# Tuning a nanobody against a YcgL domain

How can one binder cover exposed hydrophobic groups while also satisfying the charges beside them? That is the problem posed by the bacterial YcgL domain-containing protein AXW15_07315. Its strands present nonpolar side chains, its loops mix acids with bases, and a helical stretch offers both oily and charged groups.

The structures and outcomes here come from a structure prediction model rather than from measurement, so real binding may differ.

Target sequence: MKICSVYLSSRKDEMYLYVDKRDKLSKVPEALLEMFGAAKLVMDIPLTAKRKLARVDVDKVVAGLEEKGYYLQMPPPKDDYMLDLHKDRPESGVR

Starting nanobody: QVQLVESGGGMVQPGGSLRLSCAASGFKVEYLDSSWVRRAPGKGPEWVSTIRPLSGTTSYADSVKGRFTISRDNAKNTLYLQMNSLKPEDTALYYCTATPGGVSYGNVEGYAYWGQGTQVTVSS

This is the structural model for those sequences.
């Protein structure tokens, strides 16, 4: 079972980095860290096939950790952000 | 270990007010999207309000705008929902939730961490 550390960007609200706890930020490229700013440790979470994360697929997080050593979750697009749930808008982000 | 514990629910007459609290542990409340979600009898979960981590920007469902106010006290690591001008339609089990990566359009049941809920009943 992987233990994932979740960090919040100090520069962009709702932007998060997921990393292997053992690595901390060591596998994150310098350019990304510069854009991300000071990283605020949010929590450590075990990643399992059953765990649900809002706006992120656990499988994608695990794949990113295995491939690159990190997974970057961008903030939601402004047009998709806090969409009126009772108006039944489509679930598609344009980036 | 992440934990969310709601309190402050109860019975109130229409037009009354309640303040819900959510004590968070295992994370800092200002680091995640914090939301209130409610579940009325016989209905599915309904998003009520969210406060964003860095900016503190708030958003509300149309059904509660102008009546409810979400807030947080970072020093006490606590989220609040001030509910004014309560209506029978506000009767529901109210959950505190916390989600990394922002709230997304779609199914609120995918939100990451949930409390046990606190019951609010509005009736004469």
């Amino acid at each position: 079972m992987k233990i994932c550390s979740v960090y919040l960007s100090s520069r962009k609200d709702e932007m998060y980095l997921y990393v292997d706890k053992r690595d901390k930020l060591s596998k994150v490229p310098e350019a990304l860290l510069e854009m991300f700013g000071a990283a605020k440790l949010v929590m450590d979470i075990p990643l399992t096939a059953k765990r649900k994360l809002a706006r992120v697929d656990v499988d994608k997080v695990v794949a990113g950790l295995e491939e690159k050593g990190y997974y970057l979750q961008m903030p939601p697009p402004k047009d998709d952000y806090m969409l009126d749930l009772h108006k039944d808008r489509p679930e598609s982000g344009v980036r | 270990q992440v934990q969310l514990v709601e309190s402050g629910g109860g019975m109130v007459q229409p037009g009354g007010s309640l303040r819900l609290s959510c004590a968070a542990s295992g994370f800092k409340v200002e680091y995640l999207d914090s939301s209130w979600v409610r579940r009325a009898p016989g209905k599915g979960p309904e998003w009520v309000s969210t406060i964003r981590p860095l900016s503190g920007t708030t958003s509300y469902a149309d059904s509660v705008k102008g009546r409810f106010t979400i807030s947080r006290d970072n020093a006490k690591n606590t989220l609040y929902l001030q509910m004014n001008s309560l209506k029978p339609e506000d009767t529901a089990l109210y959950y505190c939730t916390a989600t990394p990566g922002g709230v997304s359009y779609g199914n609120v049941e995918g939100y990451a961490y949930w409390g046990q809920g606190t019951q609010v009943t509005v009736s004469s």

Numbering runs sequentially along each chain, without an antibody scheme. Target residues are always marked as such, and all others belong to the nanobody, whose binding loops are CDR1, CDR2 and CDR3. Each round applies swaps to the template, the best design so far, and is judged against it.

## CDR3 and its neighbouring loops

Q: What does G101→Q/Y105→F do in CDR3?

A: Predicted affinity decreases sharply. In the template, the G101 backbone hydrogen-bonds to target R55, while Y105 only grazes target L85. The variant cannot be placed reliably, so its contacts are unknown.

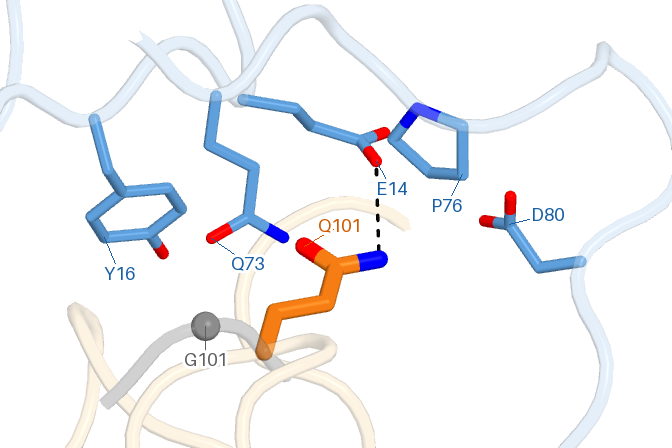
G101→Q with target E14, Y16 and Q73; close-ups show the old side chain in gray, the new in orange and target residues in blue. Dashes in these pictures mark polar contacts in a single prediction; the text goes by what most predictions agree on, which may be fewer bonds.

Q: How does G101→A/G106→N, also in CDR3, fare?

A: It is predicted to be strongly deleterious, and no dependable binding geometry emerges. G106 makes only faint contact with target L85, but both swaps remove a glycine, which may restrict how the loop bends.

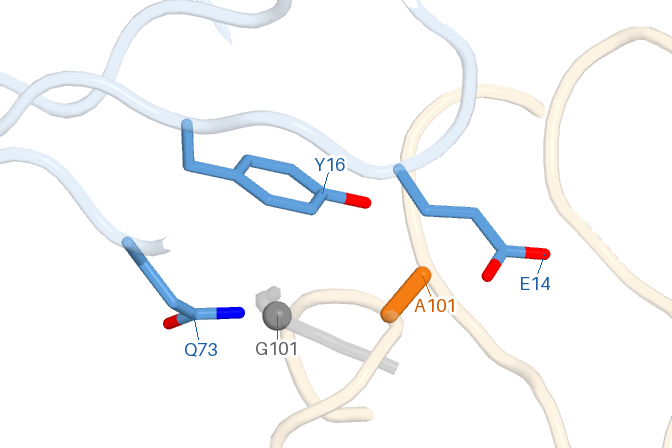
G101→A beside target E14, Y16 and Q73.

Q: What follows from S59→W/G101→Y, which adds rings to CDR2 and CDR3?

A: A much weaker binder is expected. S59 has no lasting target contact in the template, and tyrosine demands far more room than G101. The modelled complex is too uncertain to locate either ring.

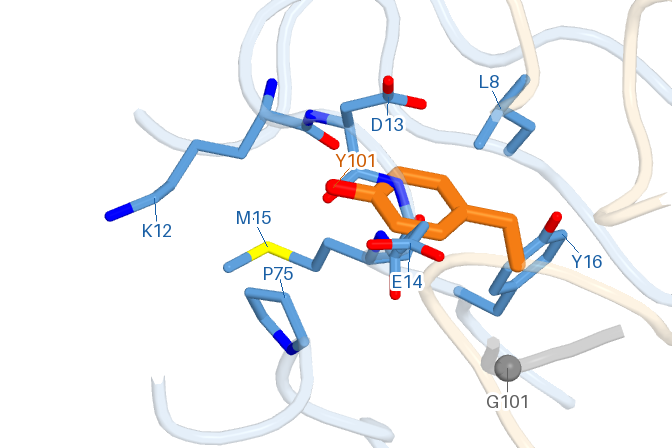
G101→Y laid onto the template's pose, with target E14, M15 and Y16.

Q: And S55→N/G101→S, in the same two loops?

A: Predicted binding is greatly reduced, again without a reliable pose. The template's S55 hydrogen-bonds to target D13 through backbone and side chain, which asparagine may disturb. Every round so far replaces G101, suggesting a need for glycine's size or flexibility, though a second swap always shares suspicion.

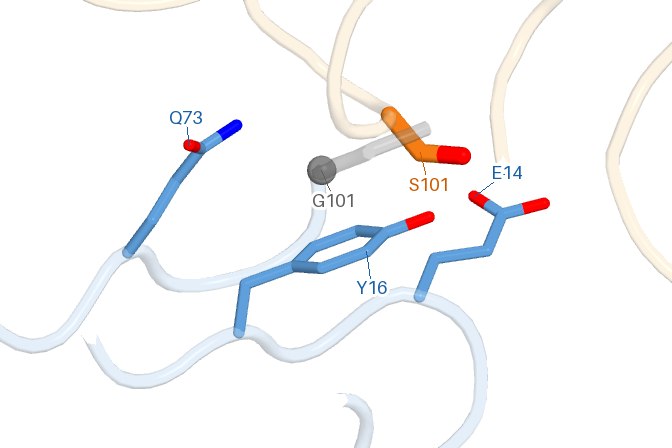
G101→S near target E14, Y16 and Q73.

Q: What is the effect of Y105→M/G110→D in CDR3?

A: Predicted binding is essentially unchanged, and the template stays. The nanobody shifts, and M105 rests against target D79 and D80. G110's backbone hydrogen bond to target A54 gives way to glancing contacts with target K52, L53 and A54. Gain and loss may cancel.

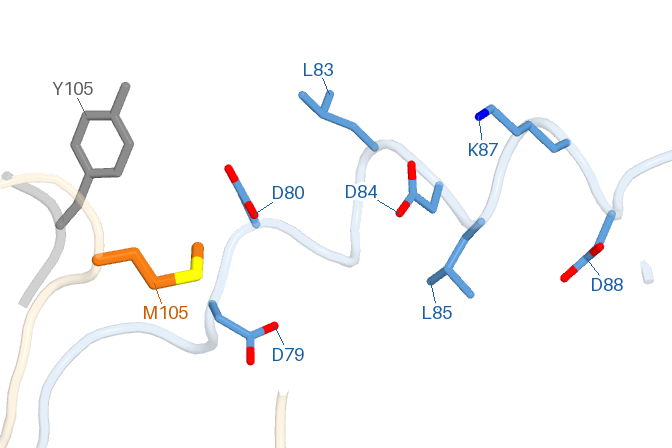
Y105→M with target D79, D80 and L85.

Q: How does F27→L/S104→N, spanning CDR1 and CDR3, compare?

A: Predicted affinity decreases steeply. F27 lies against target M43, while S104 brushes target R55 and L85. Leucine may cover methionine less well than a ring does, but without a trustworthy pose the cause stays open.

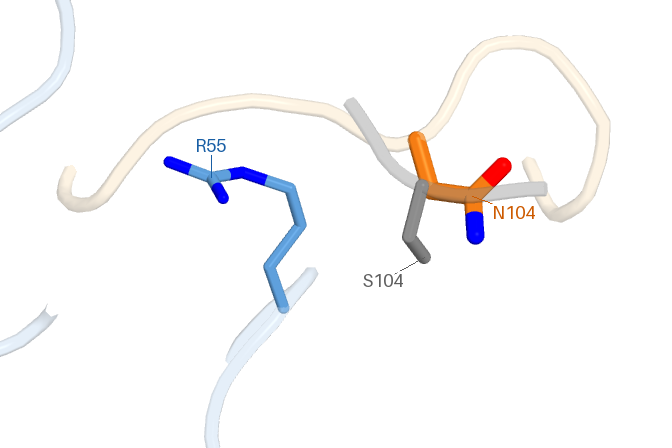
S104→N beside target R55.

## The target's acidic loop and strand face

Q: What happens with D33→T in CDR1?

A: Predicted affinity increases, and T33 enters the template. D33 presses against target E14, putting two negative charges together, whereas neutral threonine hydrogen-bonds to that glutamate. Trading repulsion for a bond probably explains the gain. Elsewhere, P53 meets target L8 and A112 meets target K52, while V2 leaves target M43.

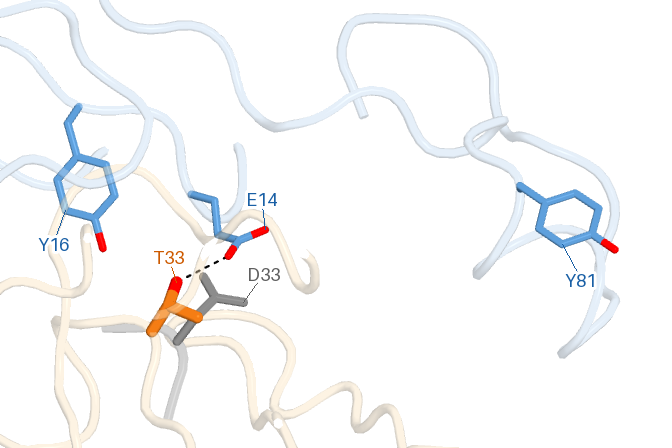
D33→T with target E14, Y16 and Y81.

Q: What does P100→L/Y113→R do in CDR3?

A: The pair is predicted to be beneficial and is carried forward. P100 only skims the target in this template. In a shifted pose, L100 nestles against target V6, Y16 and M43, a suitably nonpolar patch, and its backbone hydrogen-bonds to target Q73. R113 gives up tyrosine's contacts with target M43 and K52, and G101 loses its bond to target R55. Neither swap can be credited alone.

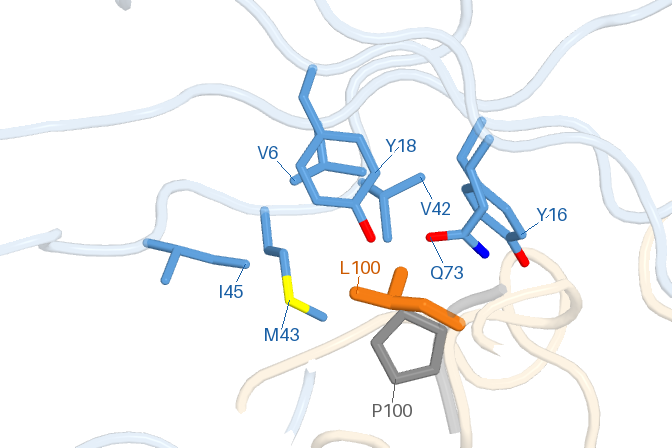
P100→L with target V6, Y16, M43 and Q73, the old binder laid onto the new pose.

Q: How does G101→W/G102→F in CDR3 fare?

A: Predicted binding is severely reduced. Both glycines touch the target lightly, whereas W101 reaches target P76 and Y81, and F102 reaches target Y18, V56 and V61. However, the nanobody moves, losing L100's bond to target Q73 and T33's packing against target E14. The rings seem to fit only at the expense of existing contacts.

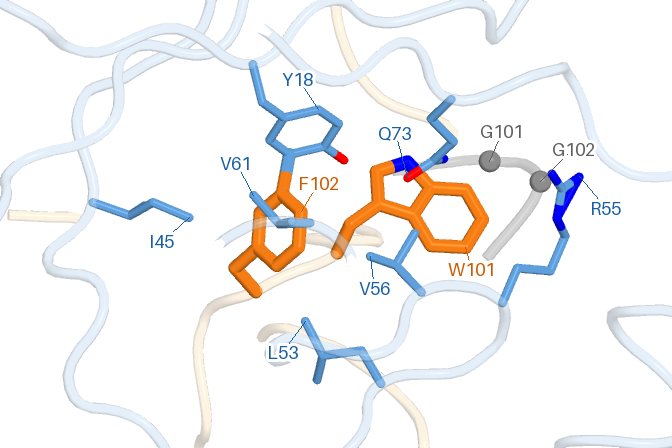
G101→W/G102→F with target Y18, V56 and V61, the old binder laid onto the new pose.

Q: What comes of L32→I in CDR1?

A: This variant is expected to be a weaker binder. Leucine contacts target V42 and M43, while isoleucine keeps only the former. The pose changes, bringing Y111 onto target M43 and I45 but taking W47 off target M82. Branching nearer the backbone may suit this surface less well.

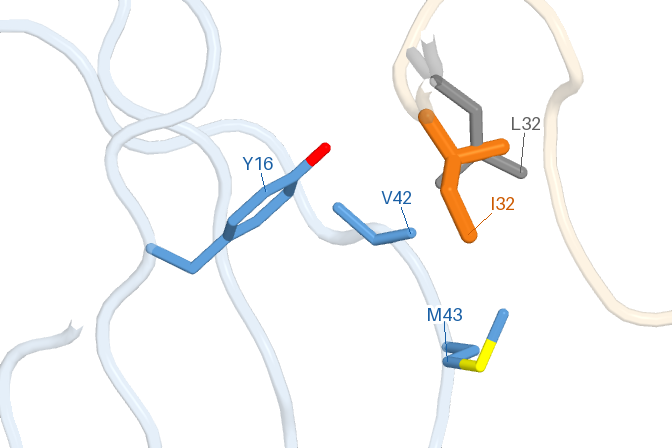
L32→I beside target Y16, V42 and M43.

Q: What about R52→A/G102→W, in CDR2 and CDR3?

A: Predicted affinity decreases markedly. R52 lies along target D13 and E14 and forms a salt bridge with the latter, while alanine hardly reaches either. W102 settles against target P76 in an altered pose. The lost charge pairing, the added bulk or both could be responsible.

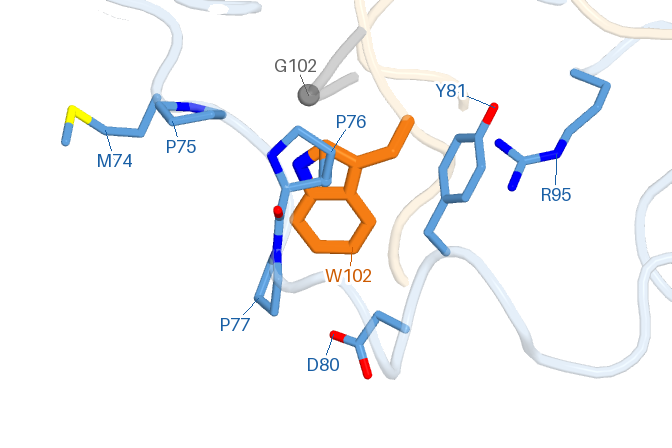
G102→W with target P75, P76 and P77, the old binder laid onto the new pose.

## The flanks of CDR3

Q: How does L100→P/A112→G in CDR3 compare?

A: Predicted binding is improved, making this the new template. Proline drops leucine's contact with target M43 but keeps target V6, Y16 and the bond to target Q73. Position 112 has no stable contact either way. Framework V37 and W47 gain packing against target L85 and Y81, respectively, and R52's salt bridge moves from target E14 to D79. The loop may now seat the nanobody better against the helix.

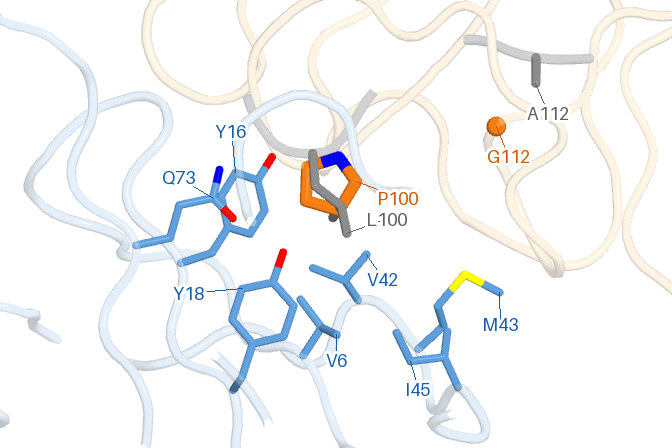
L100→P/A112→G with target V6, Y16, M43 and Q73.

Q: What does G110→R do in CDR3?

A: It is predicted to be highly deleterious. Glycine grazes target M43 and R51, while arginine finds no lasting partner. The nanobody shifts, and its framework loses contacts with target Y81, L85 and R89. Since aspartate is tolerated here in an earlier pair, positive charge near target R51 may be the difficulty.

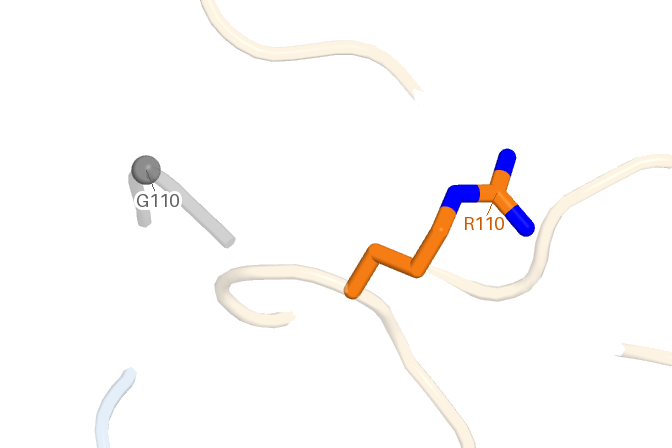
G110→R, the old binder laid onto the new pose, with no target residue close enough to draw.

Q: And G112→A in CDR3, on its own?

A: Predicted affinity decreases, which isolates a benefit of G112. Neither residue holds a target contact, so the effect is presumably indirect, through loop shape. With alanine, T33 leaves target Y81, and R52's salt bridge returns from target D79 to E14.

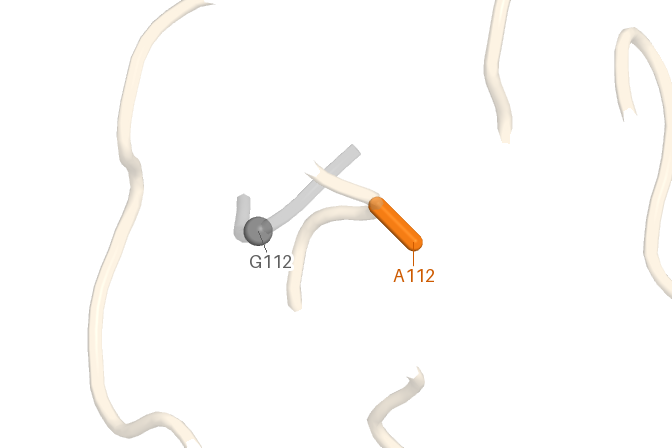
G112→A, with no target residue within drawing range.

## CDR1, CDR2 and the target's helix

Q: What follows from P53→R/T57→V in CDR2?

A: A far weaker binder is expected, with no credible pose. P53 fits against target L8, D13 and E14, whereas T57 scarcely meets target D13. Replacing a compact ring with a long, charged chain is the likelier cause, though the swaps are not separated.

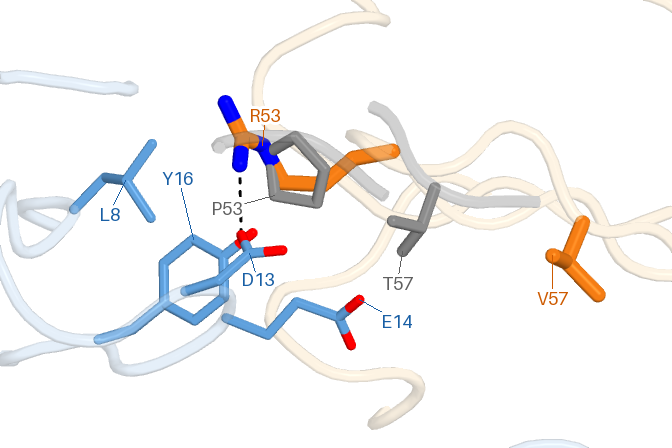
P53→R/T57→V with target L8, D13 and E14.

Q: How does Y31→S/L32→V in CDR1 fare?

A: Predicted binding is greatly reduced. Y31 spreads across target L8, K40, L41 and V42. Serine keeps the backbone bond to target Y16 and adds a hydrogen bond to target K40, but packs only against target V42, which V32 now hardly reaches. The shifted pose also pairs E30 with target K40. These polar gains apparently cannot replace the lost hydrophobic cover.

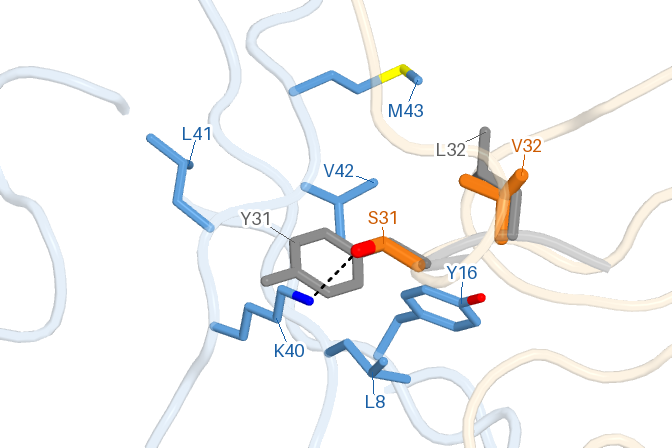
Y31→S/L32→V with target L8, K40, L41 and V42.

Q: What is the effect of L54→E/Y105→Q, in CDR2 and CDR3?

A: Predicted affinity decreases sharply. As the pose shifts, E54 forms a salt bridge with target K40 but loses leucine's contacts with target R11 and K12. In this template Y105 lies against target L85, D88, R89 and P90, and glutamine holds none of them. Either loss could matter.

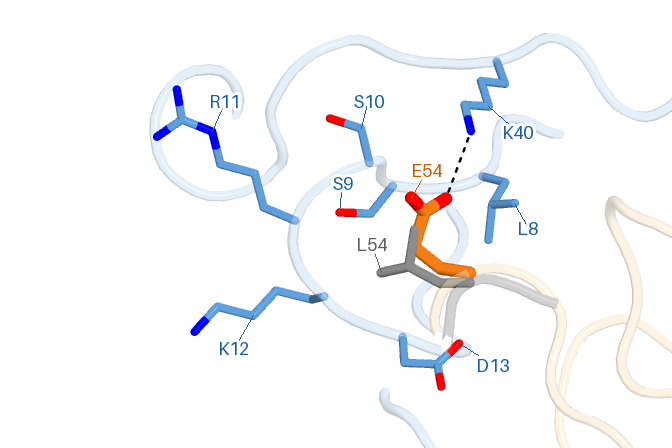
L54→E with target S10, R11, K12, D13 and K40.

Q: What does V103→L/Y105→Q do in CDR3?

A: It is predicted to be strongly deleterious. The nanobody moves, L103 loses valine's contacts with target Y81 and L85, and Q105 merely brushes target D84 and K87. Both glutamine variants suggest that Y105 matters once it engages the helix, which it scarcely does in the earlier, neutral methionine round. Neither isolates it.

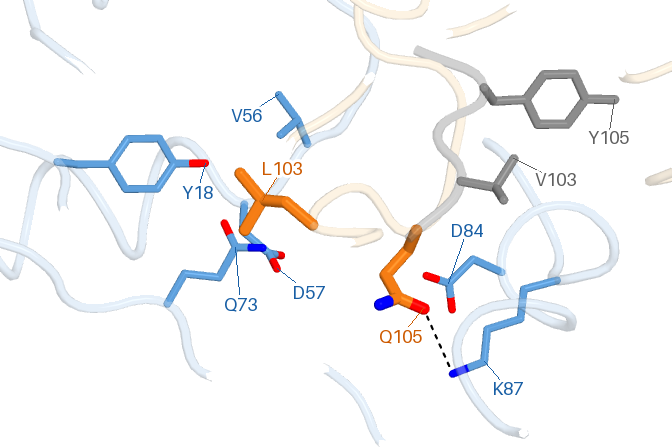
V103→L/Y105→Q with target D84 and K87, the old binder laid onto the new pose.

## The whole interface

The best design overall carries D33→T/A112→G/Y113→R, with proline at position 100 as at the start. It is expected to be a much stronger binder than the starting nanobody, and its interface is modelled with confidence.

Final sequence: QVQLVESGGGMVQPGGSLRLSCAASGFKVEYLTSSWVRRAPGKGPEWVSTIRPLSGTTSYADSVKGRFTISRDNAKNTLYLQMNSLKPEDTALYYCTATPGGVSYGNVEGYGRWGQGTQVTVSS

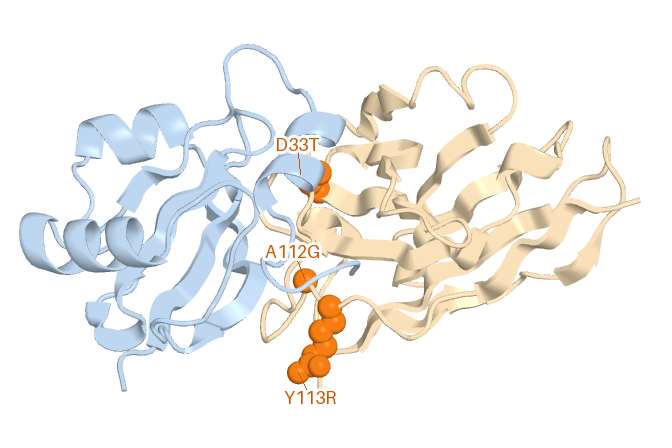
The final complex, with the target pale blue, the binder pale orange and side chains that differ from the start as orange spheres.

On the target's strands, the predictions favor well-fitted hydrophobic cover: aromatic Y31 over target L8 and K40 to V42, leucine at 32 against target V42, and nonpolar P100 against target V6 and Y16. At the acidic loop, they favor neutral, hydrogen-bonding T33 beside target E14, with compact P53, nonpolar L54 and small, polar S55 around target D13. Positively charged R52 pairs with target D79.

Around the helix, target Y81, M82 and L85 are covered by nonpolar or aromatic V103, Y105 and framework V37 and W47. The predictions also favor glycine at 110 and 112 and, on the evidence of paired swaps, at 101 and 102.

They disfavor an acid at 33, isoleucine at 32, arginine at 110, bulk at the CDR3 glycines, and trading broad packing for isolated polar bonds.